A phenylalanine on a beta strand, flanked by small polar residues and close to a second aromatic ring, marks the site studied here. The target is a B3-domain transcription factor from sunflower, Helianthus annuus, possibly just one domain of it, and the binder is a nanobody. Every structure and every change in binding described here comes from computer prediction, with nothing measured at the bench.

Target sequence: MTETSSSIREPSFCRHLNRADEFIMALPSDATTKLWGVYKAPTNVLIETDDGRKFIVYISEAKGMFFLFNGWSDVITHLGIIFGSFVIFTPLDSTRFKLTYFVNGLLI

Starting nanobody: QVQLQESGGGLVQPGGSLRLSCAASGSILSNAFMGWYRQAPGKQREQVATIDRRGIFYYADSVKGRFTISRDNAKNTVYLQMNSLKPEDTAVYYCNAFSIEDDEYPSSSWGQGTQVTVSS

This is the structural model for those sequences.
Amino acid sequence: MTETSSSIREPSFCRHLNRADEFIMALPSDATTKLWGVYKAPTNVLIETDDGRKFIVYISEAKGMFFLFNGWSDVITHLGIIFGSFVIFTPLDSTRFKLTYFVNGLLI
Amino acid sequence: QVQLQESGGGLVQPGGSLRLSCAASGSILSNAFMGWYRQAPGKQREQVATIDRRGIFYYADSVKGRFTISRDNAKNTVYLQMNSLKPEDTAVYYCNAFSIEDDEYPSSSWGQGTQVTVSS
């Protein structure tokens, strides 16, 4: 058996991190539609970093858009992410993401 | 944009209490994303306590059990009750409201800040 029923292989998605995103960050609509459909977002997601740290980050909704809100800035602070970086979310399933980032093409 | 005015900061001894107020003009409490943030000298601004559109509270680990966020809809005011204050709580405290009026990114309104100093 080469597959498991618990694995979801949704593509990674990326955000360019501006200072306006420090405490609340919009998720790309095409990514959230693929993960959750148009009306079924979870209350929160688990963000996992390369060092094994896990963060509970709450999803807020407004005007049909979804946002990382409560808990998001803790991830930024933990990683020391420089504004202007690109942040890559790799779905592990519909409620868990692996997070990586890079600056000027250098994966951090 | 909305206007936010903080008050209630001051000097207090360790173990003391303060209650911060954030008075807003307009319909600020109908926005989904209001809260309190703080910045100590030489440190990054951090989220302290927030309330979302659904009324779900969030607290930073460092303040859980000591701080309580609340609101008074009649006065269009959000409060932060700070008990058992420690020197590490010394910072400028900012009220913030995130408004989703720009389709791509939330815009924010920040107060000017109120100083809280916890010192013996």

Residues are numbered consecutively along each chain, not by an antibody scheme. That phenylalanine is target F69, which joins F67, I24 and the helical F23 in a hydrophobic patch, with S60, E61, K63, N70 and D74 nearby. Substitutions are always in the binder, and each variant is built on and compared with the current lead, initially the starting nanobody.

Problem. In CDR3, I100 rests against target A62 and F67 and hydrogen-bonds through its backbone to K63. P106 lies on target I24 and F67, while Y105 has no lasting contact. What follows from I100S, Y105N and P106V together?

Solution. The modelled interaction gets weaker, and the variant is dropped. The binder shifts: S100 keeps only target F67, V106 just grazes A20, and N105 stays unengaged. Hydrogen bonds to target N70 and D74 also go. Reduced hydrophobic cover is a plausible cause, though no one substitution can be blamed.

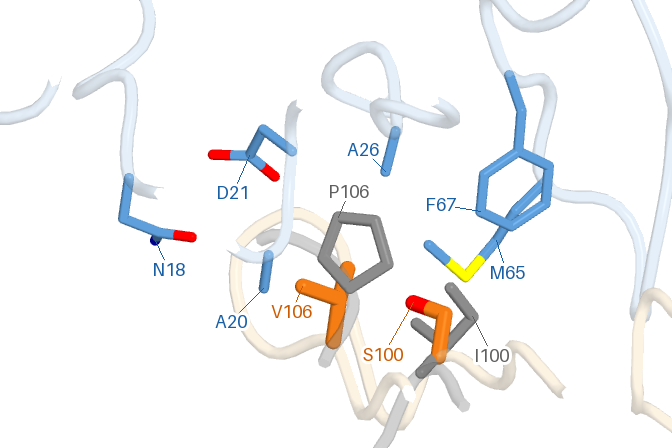
I100S and P106V near target A20, M65 and F67, with the old binder overlaid on the new pose; old side chains are gray, new ones orange and target residues blue. In every panel, a dashed line is a polar contact in that particular model; some don't hold up in repeat predictions, and the text doesn't count them.

Problem. D52 in CDR2 touches target F69, and F98 in CDR3 spans target F23, I24 and F69. How do D52F and F98L fare alongside Y105R, at a position without steady contact?

Solution. The calculation strongly disfavors them, so the lead stands. No reliable arrangement of the complex emerges, leaving no contacts to explain the result.

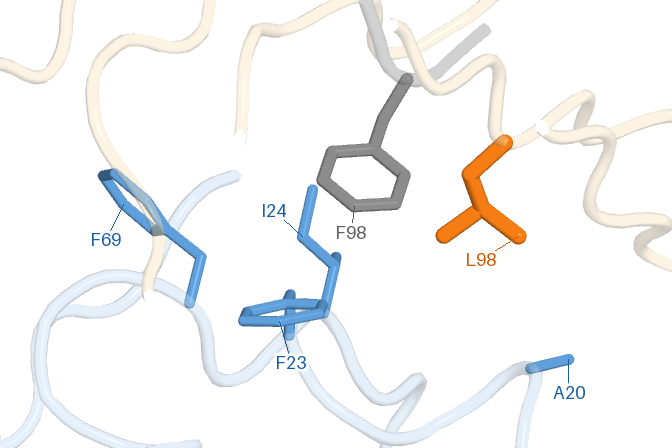
F98L with target A20, F23, I24 and F69.

Problem. S108 in CDR3 makes no consistent contact with the target. What does S108L do?

Solution. It is predicted to boost binding greatly and becomes the current lead. L108 settles against target A20 and F23, probably burying nonpolar helix surface that a small, polar serine could not cover. Framework Q47 also reaches target S73, while binder R45 leaves F23 and binder R54 loses a hydrogen bond.

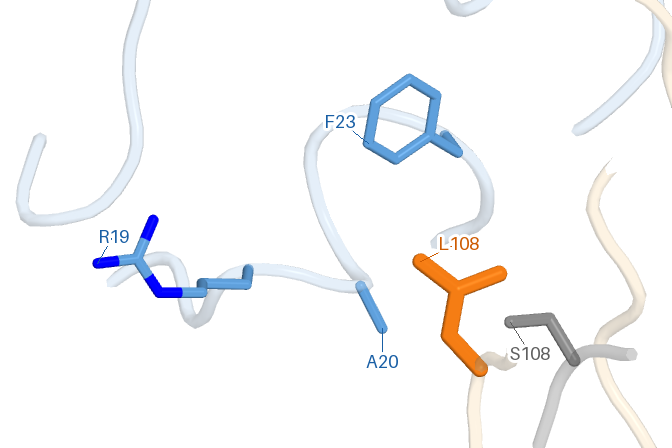
S108L beside target R19, A20 and F23.

Problem. The binder's Y58, in CDR2, lies against the target's Y58, N70, G71 and D74, and hydrogen-bonds to D74. How does Y58R compare?

Solution. It scores below the current lead and is set aside. Arginine keeps the first three neighbors and forms a salt bridge with target D74, but binder I100 loses its backbone bond to K63. An exposed charge pair competes with water, so it may add too little to offset the changes.

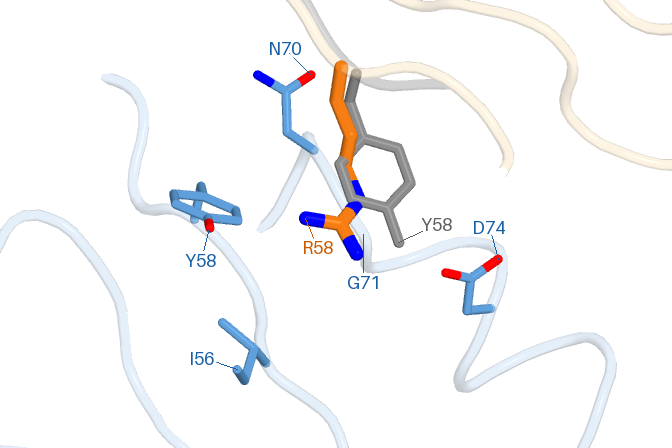
Binder Y58R among target Y58, N70, G71 and D74.

Problem. I51 in CDR2 only brushes target F69 and N70. What is the effect of I51L?

Solution. Predicted binding is essentially unchanged, and isoleucine stays. Leucine is just as peripheral, which probably explains the tolerance, although two contacts elsewhere lapse.

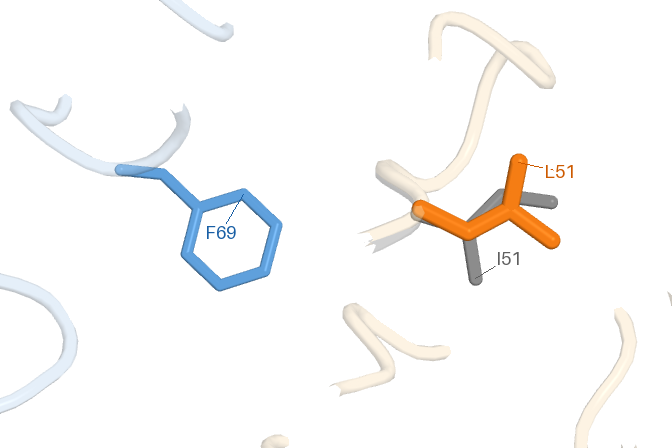
I51L near target F69.

Problem. Binder R53 in CDR2 touches target A62, binder Y58 hydrogen-bonds to D74 and covers its neighbors, and binder I100 meets A62, K63 and F67. What comes of combining R53S, Y58R and I100L?

Solution. The model finds this variant more likely to bind, and all three substitutions enter the current lead. S53 hydrogen-bonds to the backbone of target E61, L100 keeps the same hydrophobic seat without the backbone bond, and R58 lies on target Y58 and N70 with no salt bridge. Framework Q44 gains a hydrogen bond to target T77, and Q47 to G71 and D74. Since Y58R alone was disfavored, the gain presumably comes from its companions or from the combination.

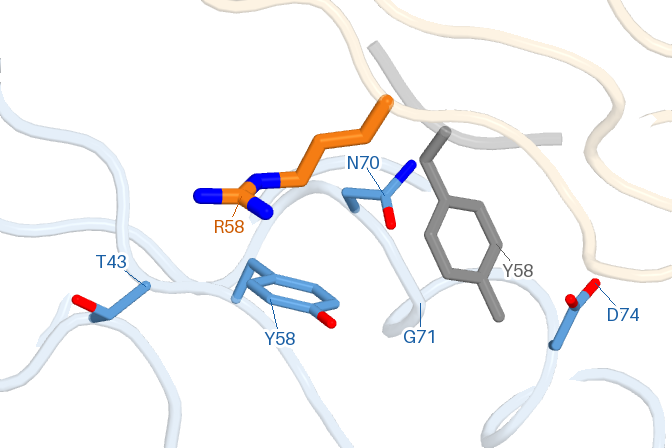
Binder Y58R with target T43, Y58, N70, G71 and D74.

Problem. In this lead, R54 in CDR2 forms a salt bridge with target E61, and binder Y105 touches and hydrogen-bonds to target R15. Where do R54N and Y105P take it?

Solution. The modelled interaction gets stronger, making this the current lead. N54 bonds to the backbone of target E61, P105 has no steady partner, and D102 in CDR3 gains a salt bridge with target K63. Asparagine may suit the strand's edge, or proline may stiffen the loop; the pair cannot be separated.

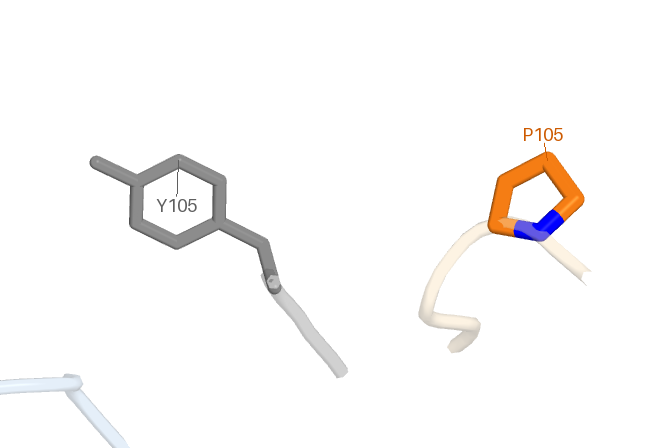
Y105P, with the old binder overlaid on the new pose and no target residue near enough to draw.

Problem. Binder R58 stretches across target Y58 and N70. What happens with R58N?

Solution. The calculation disfavors it, and arginine remains. N58 touches only target N70, suggesting that it is too short to reach the tyrosine ring.

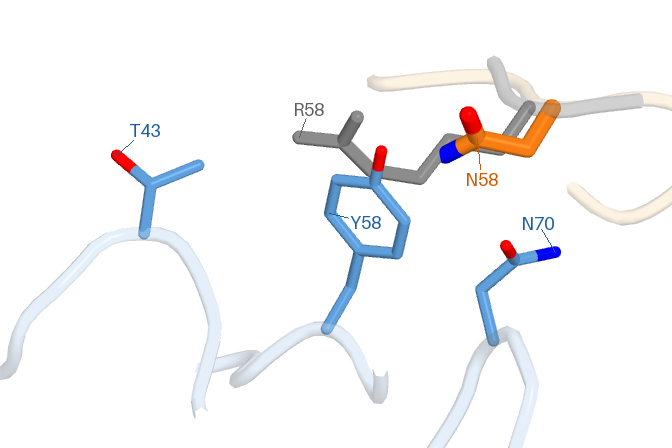
R58N near target T43, Y58 and N70.

Problem. Binder R58 meets target Y58 and N70, binder F98 now touches A20 and I24, and binder L108 covers A20 and F23. How does a variant with R58F, F98R and L108P perform?

Solution. It scores far below the current lead and is discarded. F58 keeps both neighbors, but R98 retains only target I24, and P108 trades F23 for R19. The salt bridge to target K63 also breaks. A charge in the hydrophobic patch and the loss of leucine are both likely costs, though neither is isolated.

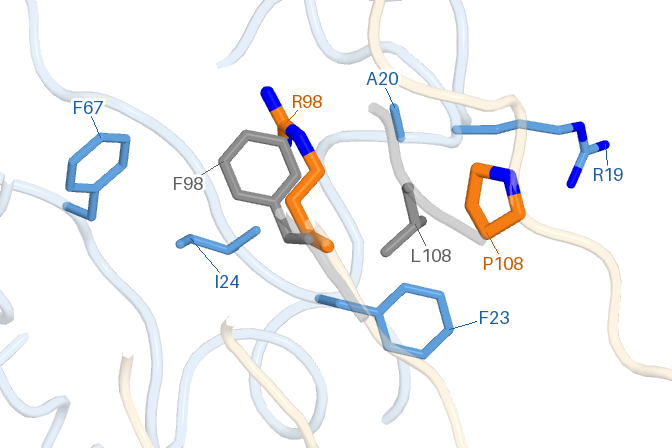
F98R and L108P with target R19, A20, F23, I24 and F67.

Problem. Binder N54 hydrogen-bonds to the backbone of the acidic target residue E61. What does N54K bring?

Solution. It is predicted to diminish binding and is not kept. Lysine forms a salt bridge with target E61, but the backbone bond goes, as do the links from binder Q44 to T77 and binder Q47 to N70. Despite new hydrogen bonds elsewhere, a short neutral side chain seems to fit better than a long cation.

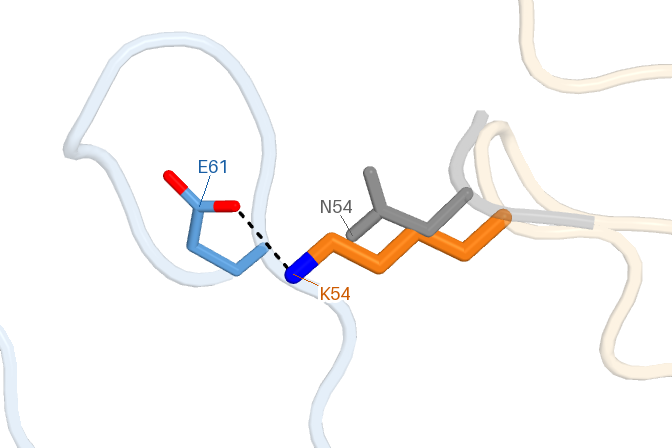
N54K beside target E61.

Problem. F33 in CDR1 contacts target I24, S60, A62, F67 and F69, while binder R58 touches target Y58 and N70. What results from F33L with R58I?

Solution. Binding becomes much less likely, by the model, and the lead is retained. I58 holds the same neighbors, but L33 loses target A62 and F67. The binder slips, giving up framework bonds to target T77 and N70. Leucine may underfill the ring's space, although R58I could contribute.

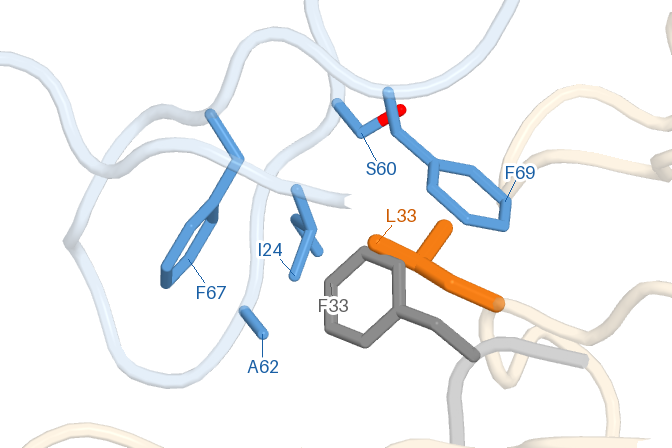
F33L among target I24, S60, A62, F67 and F69.

Problem. T50 in CDR2 sits against target F69 and hydrogen-bonds to N70. How does T50A fare?

Solution. The modelled interaction weakens, so threonine stays. Alanine still touches target F69 but cannot bond to N70, and binder Q47 loses its bonds to N70 and D74. The hydroxyl appears to support a small polar network.

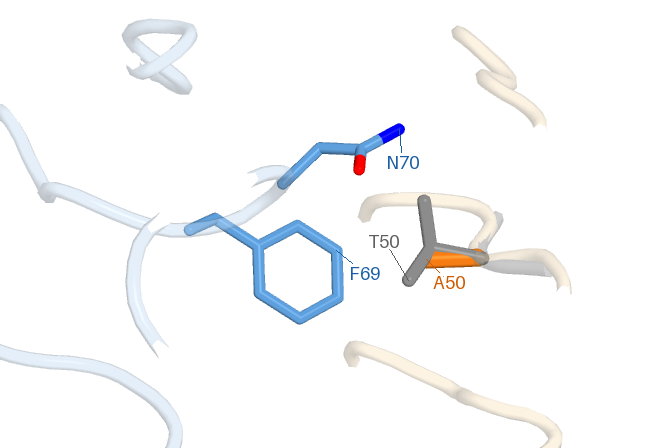
T50A with target F69 and N70.

Problem. Binder F33 occupies the hydrophobic patch, and binder D52 touches target F69 and hydrogen-bonds to S60. What do F33Y and D52H do together?

Solution. They score far below the current lead and are rejected. The model cannot place the binder with confidence. Both side chains grow, so crowding is conceivable, but no contacts confirm it.

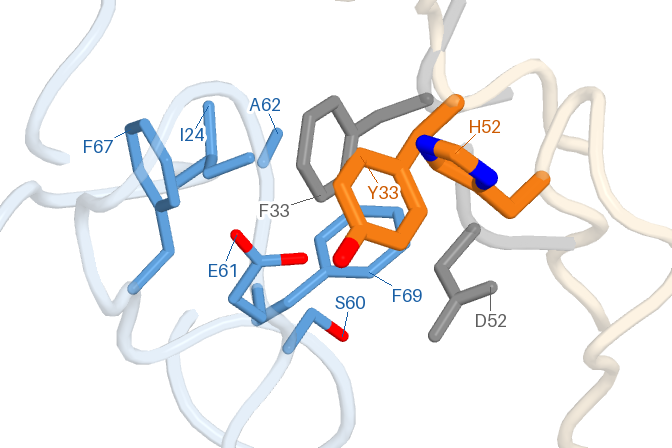
F33Y and D52H overlaid on the earlier design's pose, near target I24, S60, A62, F67 and F69.

Problem. Binder D102 forms a salt bridge with target K63. What changes with D102Q?

Solution. The variant scores about level with the current lead, which is kept. Glutamine hardly reaches target K63, implying that the bridge contributes little.

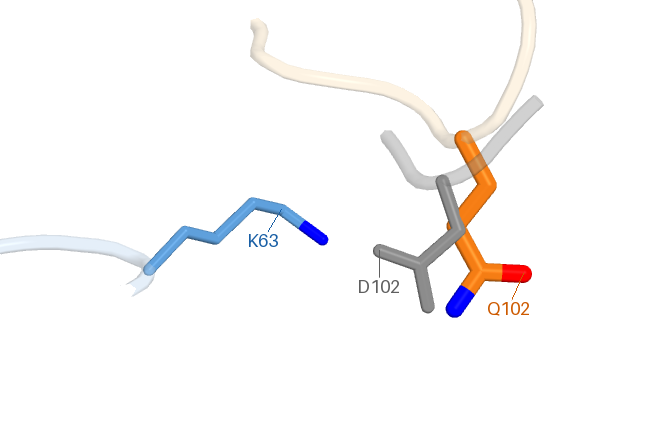
D102Q beside target K63.

Problem. Binder F33 covers the patch around target F69, binder N54 bonds to the E61 backbone, and Y59 in CDR2 skims target N70. What follows from F33K, N54S and Y59D?

Solution. Predicted binding falls sharply, and none is carried forward. The binder docks differently, with K33 just brushing target S60 and E61, and S54 and D59 finding no steady partner. The cost of burying lysine among nonpolar residues is a likely contributor.

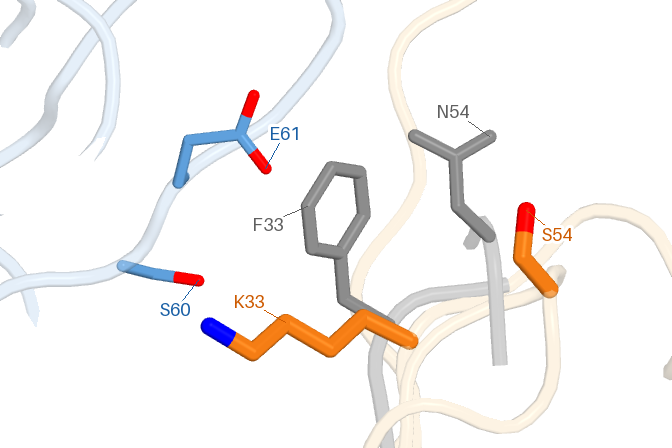
F33K and N54S near target S60 and E61, with the old binder overlaid on the new pose.

Problem. Binder F33 lies in the hydrophobic patch, binder R58 against target Y58 and N70, and binder D102 opposite K63. How does the model receive F33D, R58K and D102Y?

Solution. The calculation heavily disfavors the variant, and the lead is unchanged. No dependable complex is predicted. Aspartate would suit the patch poorly, but the three effects cannot be untangled.

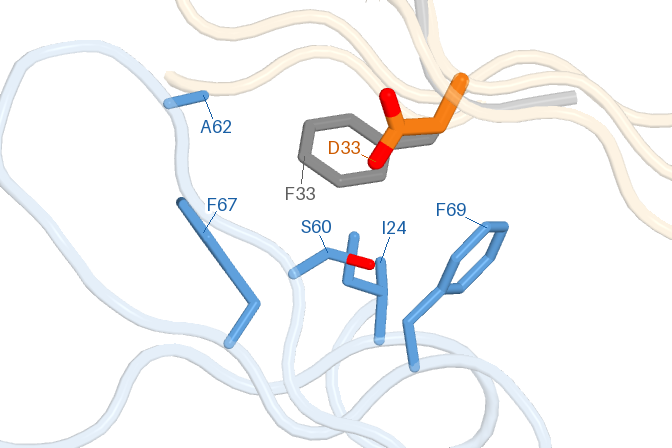
F33D overlaid on the earlier design's pose, among target I24, S60, A62, F67 and F69.

The best design overall carries R53S, R54N, Y58R, I100L, Y105P and S108L. It scores far above the starting nanobody, and its interface is predicted with confidence.

Final nanobody: QVQLQESGGGLVQPGGSLRLSCAASGSILSNAFMGWYRQAPGKQREQVATIDSNGIFRYADSVKGRFTISRDNAKNTVYLQMNSLKPEDTAVYYCNAFSLEDDEPPSLSWGQGTQVTVSS

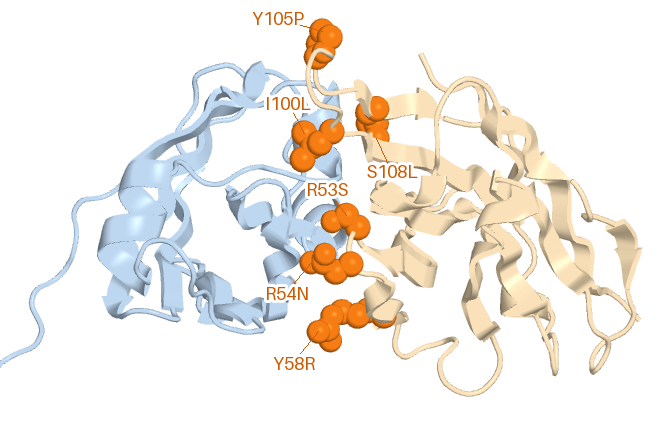
The whole final complex, with the target pale blue, the binder pale orange and side chains that differ from the start as orange spheres.

Against this target, the predictions favor hydrophobic cover of A20, F23, I24, F67 and F69. Binder L108 gives the clearest single gain, joined by F98 and L100, with framework Y37, R45 and W110 around target F23. Phenylalanine appears preferred at binder position 33: every variant replacing it scores far lower, though each has other substitutions too.

Around that core, the model favors compact hydrogen-bonding side chains: binder T50 for target N70, D52 for S60, and S53 and N54 for the E61 backbone, supported by framework Q44 and Q47. Binder position 58 seems to need enough reach to meet the target's Y58, while positions 51 and 102 tolerate the substitutions tried. The predictions argue against charges in the hydrophobic patch, bulky rings at binder position 52, and giving up an existing hydrogen bond for an exposed salt bridge.